# A helical minibinder against a bacterial peptidase A2 domain

An exposed strand edge next to a hydrophobic patch poses a mixed chemical problem: a binder must cover nonpolar side chains while accommodating backbone polar groups and nearby charges. Such a site is the subject here, on a bacterial peptidase A2 domain-containing protein, whose sequence may represent a single domain. All structures and binding outcomes below are computed rather than measured.

Target sequence: MGTFRYPIVLYSPDRSRSVAIEALVDTGATYTWVPAPVLQGLGHQPSFRQRLRLADGTVIERDGTEVVVEIDGARRTTIIIFGDPGSEALLGAVTLEQFSLAPDPIARRLVPVVALMAGNKAVESFGIRQKRRGESCGSSTCGAIRSPSRRPRCDGR

Starting binder, 65 residues: DEDEDEDEFLLMLIDYYEEQYNRMRRRLRASGYYSPYERSSYRFYRRQARIARRRYRERLRRRAQ

Folding the sequences together gives this model.
Amino acid sequence: MGTFRYPIVLYSPDRSRSVAIEALVDTGATYTWVPAPVLQGLGHQPSFRQRLRLADGTVIERDGTEVVVEIDGARRTTIIIFGDPGSEALLGAVTLEQFSLAPDPIARRLVPVVALMAGNKAVESFGIRQKRRGESCGSSTCGAIRSPSRRPRCDGR
Amino acid sequence: DEDEDEDEFLLMLIDYYEEQYNRMRRRLRASGYYSPYERSSYRFYRRQARIARRRYRERLRRRAQ
């Protein structure tokens, strides 16, 4: 069940081309889905078949492939299922986990897992990737006394 | 060749982006209501279509030189 749309960038296999689309954030979908014409236009071809079980128990098969995706400046390779032409793109749970992102449905944004967990020390390694500003994060606004600006949303991740 | 492939890519993008924002516009006409988030998505796709159209026109202009 999707709650809000979020911009993502899809890259061609050689990364020379890219396309920006909005995908519906849907943690109920295991994999990310993109309409086949968009993937085909970028030059992606099916590389495997994926069996998917629908809520009513029906099993369907769809083509899938691996695509470099960019979300908020971070890039990861993720599985994308070829969706029907004209269908809505979905941003699925596997992709969100790969990016260490969780939906904030009130703010209608994707937020780093560390930020949602309020800085759990046991997950320091997850937070580091979000921002190399870890040193200043502890006193982040201000590791520098002249505190950077106001950078609340420092570099994208 | 590469020029033909790039033209087909841009034309596909234009078609896709325009279909998306037209879908949103048709929903508005049917319901009379457009949430702020649907309006933002409508504007996103309209902008993407404009960008893709500009890229396509620039390619045609370069080939005419």

On the target, a strand runs from Ser18 to Glu22, beside a helix carrying Pro37, Val38, Gly41 and Leu42. Arg5, Arg17 and Arg108 add positive charge. The binder meets this surface with two helices. Each mutant is compared with the template, meaning the best design up to that point.

## Aromatic residues on the two helices

The mutant F9W with Y16H scores far below the template. On binder helix 1, Phe9 originally rests against the target's Arg17, Gly41 and Leu42, and Tyr16 against Ile21 and Val38. The mutant has no reliably predicted binding mode. Tryptophan adds bulk and histidine offers a smaller, more polar ring, so either could be responsible.

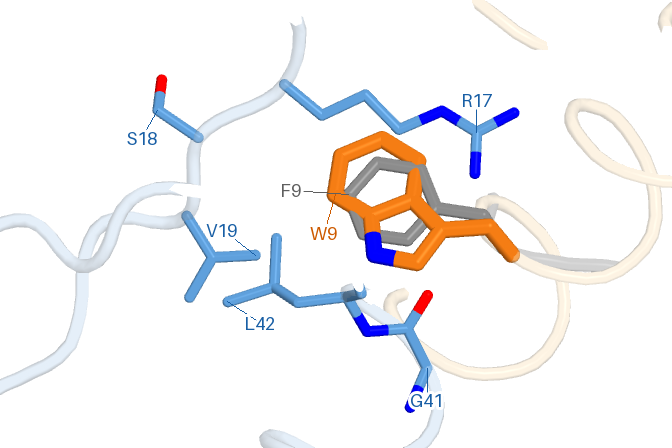
F9W laid onto the template's pose near target Arg17, Gly41 and Leu42, with the old side chain gray, the new one orange and target residues blue. Throughout, dashed lines are the polar contacts of just the one model drawn; some don't hold up in repeat predictions, and the text doesn't count them.

Pairing F9Y with S41R also scores far below the template, again with no dependable placement. Tyrosine adds a hydroxyl to the ring beside target Leu42, while arginine replaces the helix 2 serine that hydrogen-bonds to target Glu22. Arginine complements glutamate in charge but may be too long here. The two effects cannot be separated.

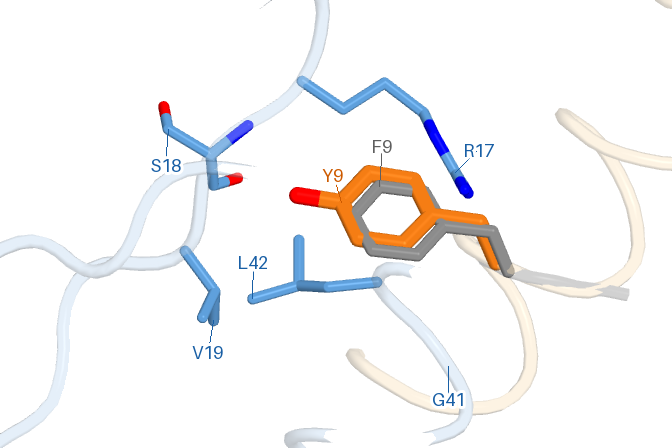
F9Y beside target Arg17, Val19, Gly41 and Leu42.

F44Y alone scores far below the template. Phe44, on binder helix 2, lies across the target's Ala20, Ile21 and Glu22, and adding one hydroxyl leaves the predicted pose uncertain. The hydroxyl probably lacks either room or a hydrogen-bonding partner. The starting design remains the template.

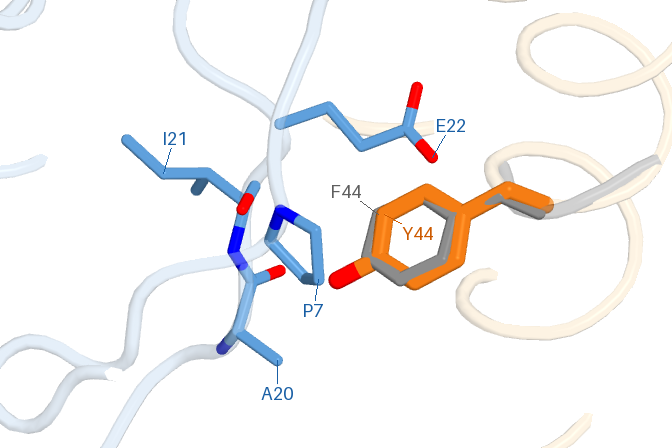
F44Y with target Pro7, Ala20, Ile21 and Glu22.

## The periphery and the target helix

R39S with R59F scores above the template and replaces it. Neither helix 2 position has a lasting target contact before or after mutation. Elsewhere, binder Tyr17 gains packing against target Ala20, and binder Phe9 loses its contact with Gly41. Removing two positive charges might help near an arginine-bearing site, but the contacts do not establish a cause.

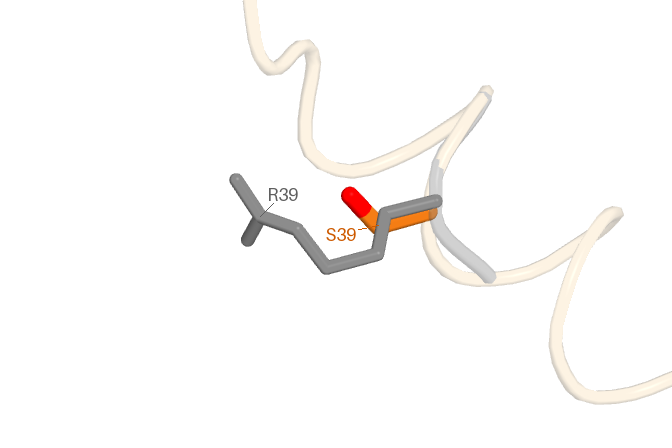
R39S, with no target residue near enough to draw.

R27K scores level with the template and is not kept. Arg27 on binder helix 1 sits near the target's Arg5, and lysine preserves that meeting of like charges, so any repulsion presumably persists.

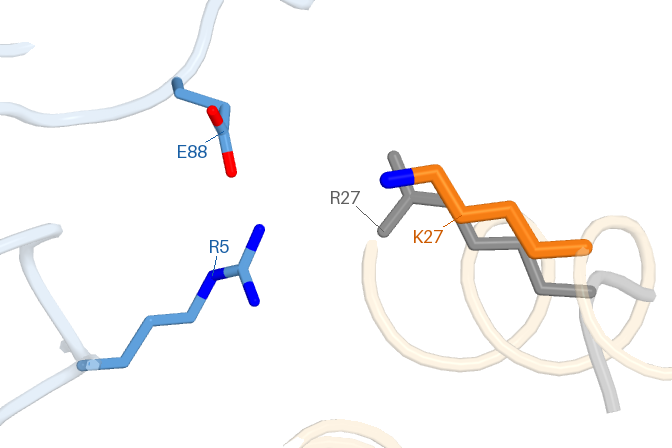
R27K near target Arg5 and Glu88.

M12W scores above the template and is carried forward. In the template, Met12 on helix 1 contacts only the target's Gly41, whereas tryptophan also reaches Val19 and Val38. Glycine has no side chain, which plausibly leaves room for a broad ring to lie against the helix and cover the neighboring valines. Binder Asp5 also gains a backbone hydrogen bond with target Arg17, and Phe44 gains contact with target Pro7. Binder Arg23 loses its hydrogen bond to the target's Gly86 backbone.

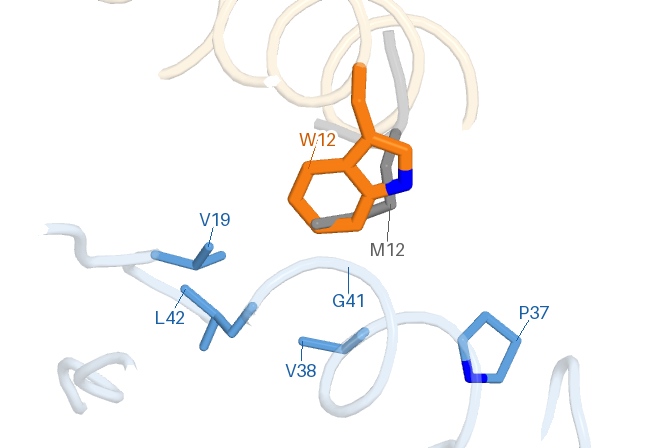
M12W among target Val19, Pro37, Val38, Gly41 and Leu42.

With S40K, the mutant scores about the same as the template, which stays in place. Ser40 on helix 2 only grazes target Glu22, and lysine forms no persistent contact. A nearby opposite charge does not guarantee a salt bridge.

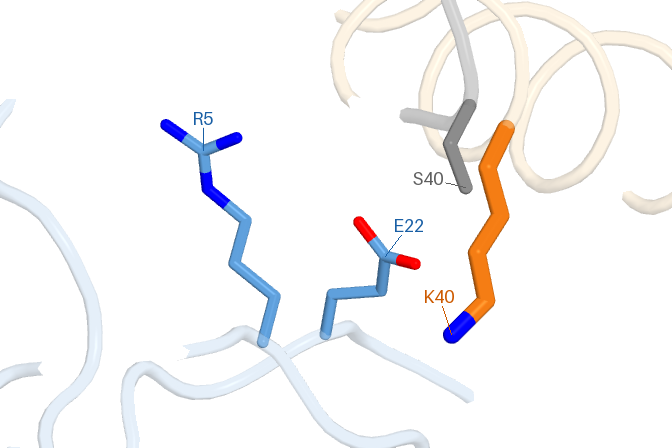
S40K near target Arg5 and Glu22.

R27K, now tested in the Trp12 background, again scores on a par with the template and is set aside. Here neither arginine nor lysine holds a contact with the target, consistent with a position that is indifferent to this exchange.

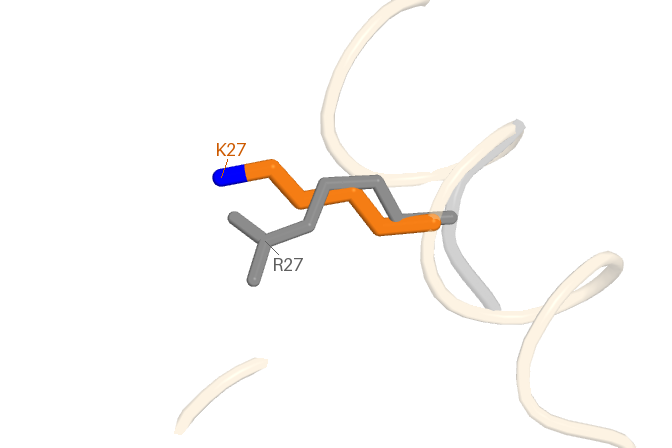
R27K with the earlier binder laid onto the new pose and no target residue within drawing range.

## From Arg17 along the target strand

D5Y with E6Q scores below the template. Near the start of helix 1, Asp5 has the backbone hydrogen bond with target Arg17, and Glu6 forms a salt bridge with it. Neither replacement keeps a stable contact, the pose shifts, and binder Tyr16 loses its packing on target Ile21. The acidic pair may help position the helix, although the share of each residue is unknown.

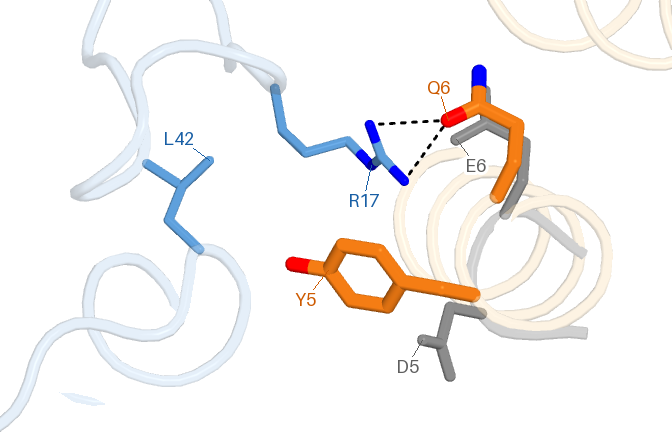
D5Y and E6Q beside target Arg17 and Leu42.

The combination of S41R and Y45L scores far below the template. Both original binder residues hydrogen-bond to target Glu22, with Tyr45 engaging its backbone and also packing against Ile21. No trustworthy pose emerges for the mutant. Leucine lacks tyrosine's ring and hydroxyl, and arginine is much larger than serine. S41R has now appeared in two poorly scoring mutants, but never alone.

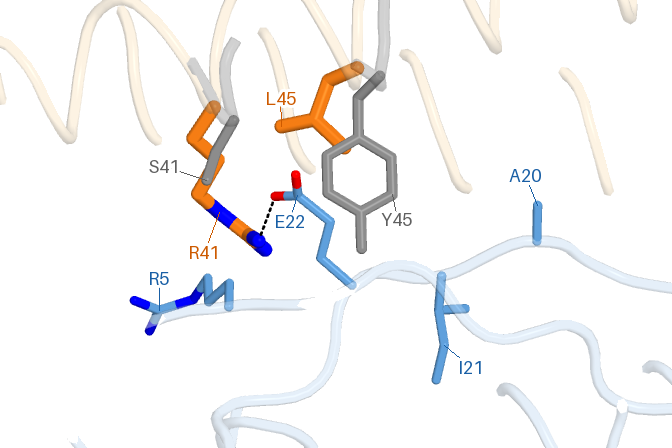
S41R and Y45L with target Arg5, Ala20, Ile21 and Glu22.

W12L scores far below the template. Leucine keeps the contact with target Gly41 but loses those that tryptophan makes with Val19 and Val38. Binder Phe9 also loses Val19, and the return of the hydrogen bond from binder Arg23 to target Gly86 does not compensate. Since methionine and leucine both trail tryptophan, breadth and reach appear to matter here beyond hydrophobicity alone.

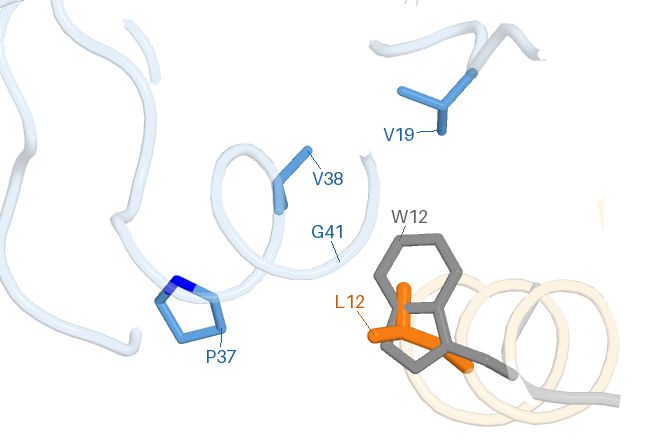
W12L against target Val19, Pro37, Val38 and Gly41.

Y17L with Y37D scores below the template, so neither is adopted. Binder Tyr17 packs on target Val19 and Ala20 and hydrogen-bonds to the Ala20 backbone, whereas leucine merely brushes Ala20. On helix 2, Tyr37 gives up packing and a hydrogen bond with target Arg5, and aspartate forms a salt bridge with Arg108. Losing the strand-edge hydrogen bond is a plausible cost, but this pair does not isolate it.

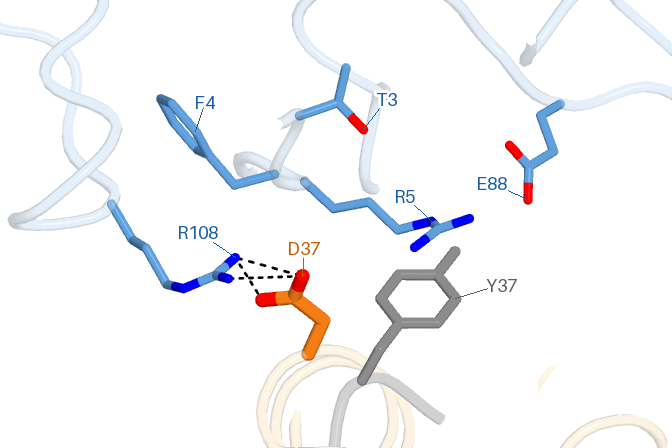
Y37D near target Arg5, Glu88 and Arg108.

## Helix 1 and the charged rim

M24T scores above the template and is retained. Neither methionine nor threonine at this helix 1 position makes a sustained target contact, so the contacts leave the gain unexplained.

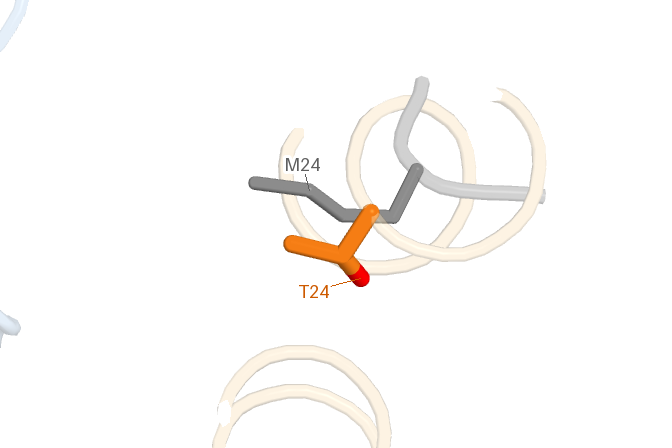
M24T, with no target residue close enough to show.

R23A scores roughly even with the template and is not taken up. In this template, binder Arg23 hydrogen-bonds to the backbone of target Gly86, and alanine makes no regular contact. That bond, which comes and goes between models, appears dispensable.

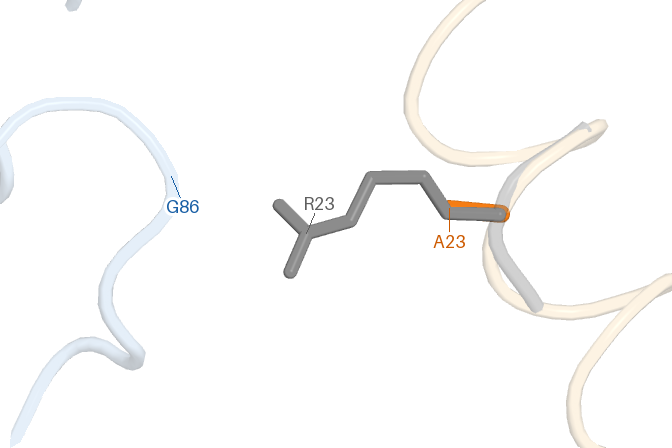
R23A near target Gly86.

Together, F9V and E38R score far below the template. Binder Phe9 covers target Arg17, Val19 and Leu42, while Glu38 on helix 2 lightly touches target Arg5. The mutant cannot be placed with confidence. Valine may be too short to cover the patch, and the new arginine may repel Arg5.

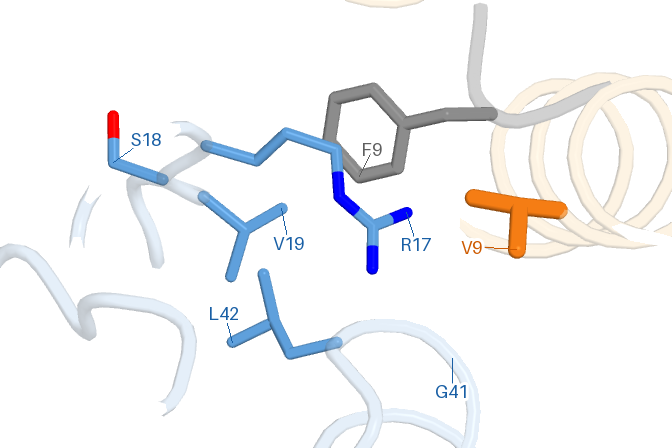
F9V with target Arg17, Val19, Gly41 and Leu42.

L13F with Y16H scores far below the template and likewise lacks a well-defined pose. Binder Leu13 rests on target Val19, and Tyr16 spans Val19, Ile21 and Val38. Phenylalanine could crowd this cluster, and histidine would make it more polar. Both mutants containing Y16H fare badly, which casts suspicion on histidine without isolating its effect.

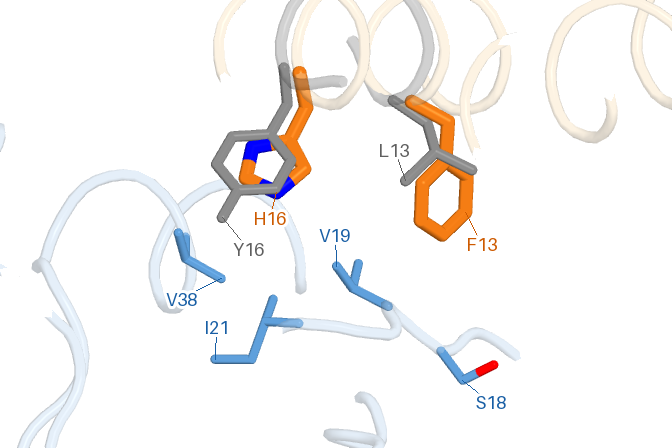
L13F and Y16H laid onto the template's pose beside target Val19, Ile21 and Val38.

R23E with Y37D scores above the template and becomes the new one. Binder position 23 loses its hydrogen bond to target Gly86, and glutamate finds no steady partner. Asp37 replaces tyrosine's packing and hydrogen bond with target Arg108, its partner in this template, by a salt bridge. Both mutations make the binder more negative, which may suit the target's arginines, though neither can be credited alone. The same salt bridge forms in the lower-scoring Y17L mutant, which strengthens the suspicion that losing Tyr17 is costly.

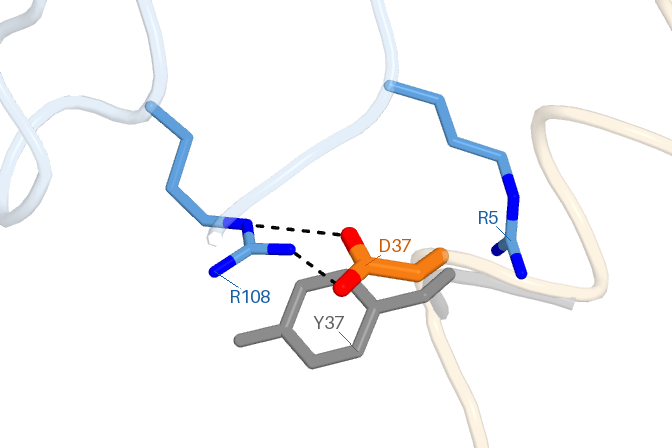
Y37D beside target Arg5 and Arg108.

## The assembled interface

The best design carries M12W, R23E, M24T, Y37D, R39S and R59F. It scores far above the starting binder, and its interface is predicted with confidence.

Final binder: DEDEDEDEFLLWLIDYYEEQYNETRRRLRASGYYSPDESSSYRFYRRQARIARRRYREFLRRRAQ

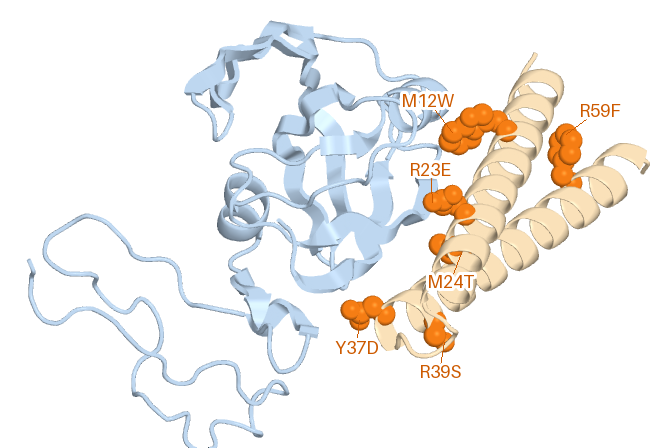
The final complex, with the target pale blue, the binder pale orange and side chains that differ from the start shown as orange spheres.

## What the target wants from a binder

On helix 1, the predictions favor a broad aromatic at position 12, where tryptophan covers the target's Val38 and Gly41 and outperforms methionine and leucine. Around it, Phe9 packs on target Arg17 and Leu42, Leu13 on Val19, and Tyr16 on Val19, Ile21 and Val38. These three are best preserved, although their replacements are tested only in pairs.

Along the target strand, the models favor close packing combined with hydrogen bonds. Binder Tyr17 and Tyr45 engage the backbone of Ala20 and Glu22, respectively, and the small Ser41 also bonds to Glu22. Phe44 provides a nonpolar ring across Pro7 and Ala20 to Glu22.

At the rim, the favored design meets the target's arginines with acidic residues: Asp5 and Glu6 at Arg17, Asp37 at Arg108 and Glu38 at Arg5. Binder positions 23, 27 and 40 tolerate the substitutions tested, and the gains involving positions 24, 39 and 59 have no direct contact explanation.

The clearest changes to avoid are tyrosine at position 44 and leucine at position 12. With less certainty, the predictions also disfavor histidine at 16, arginine at 41, replacing Phe9 or Tyr17, and removing the acidic pair beside target Arg17.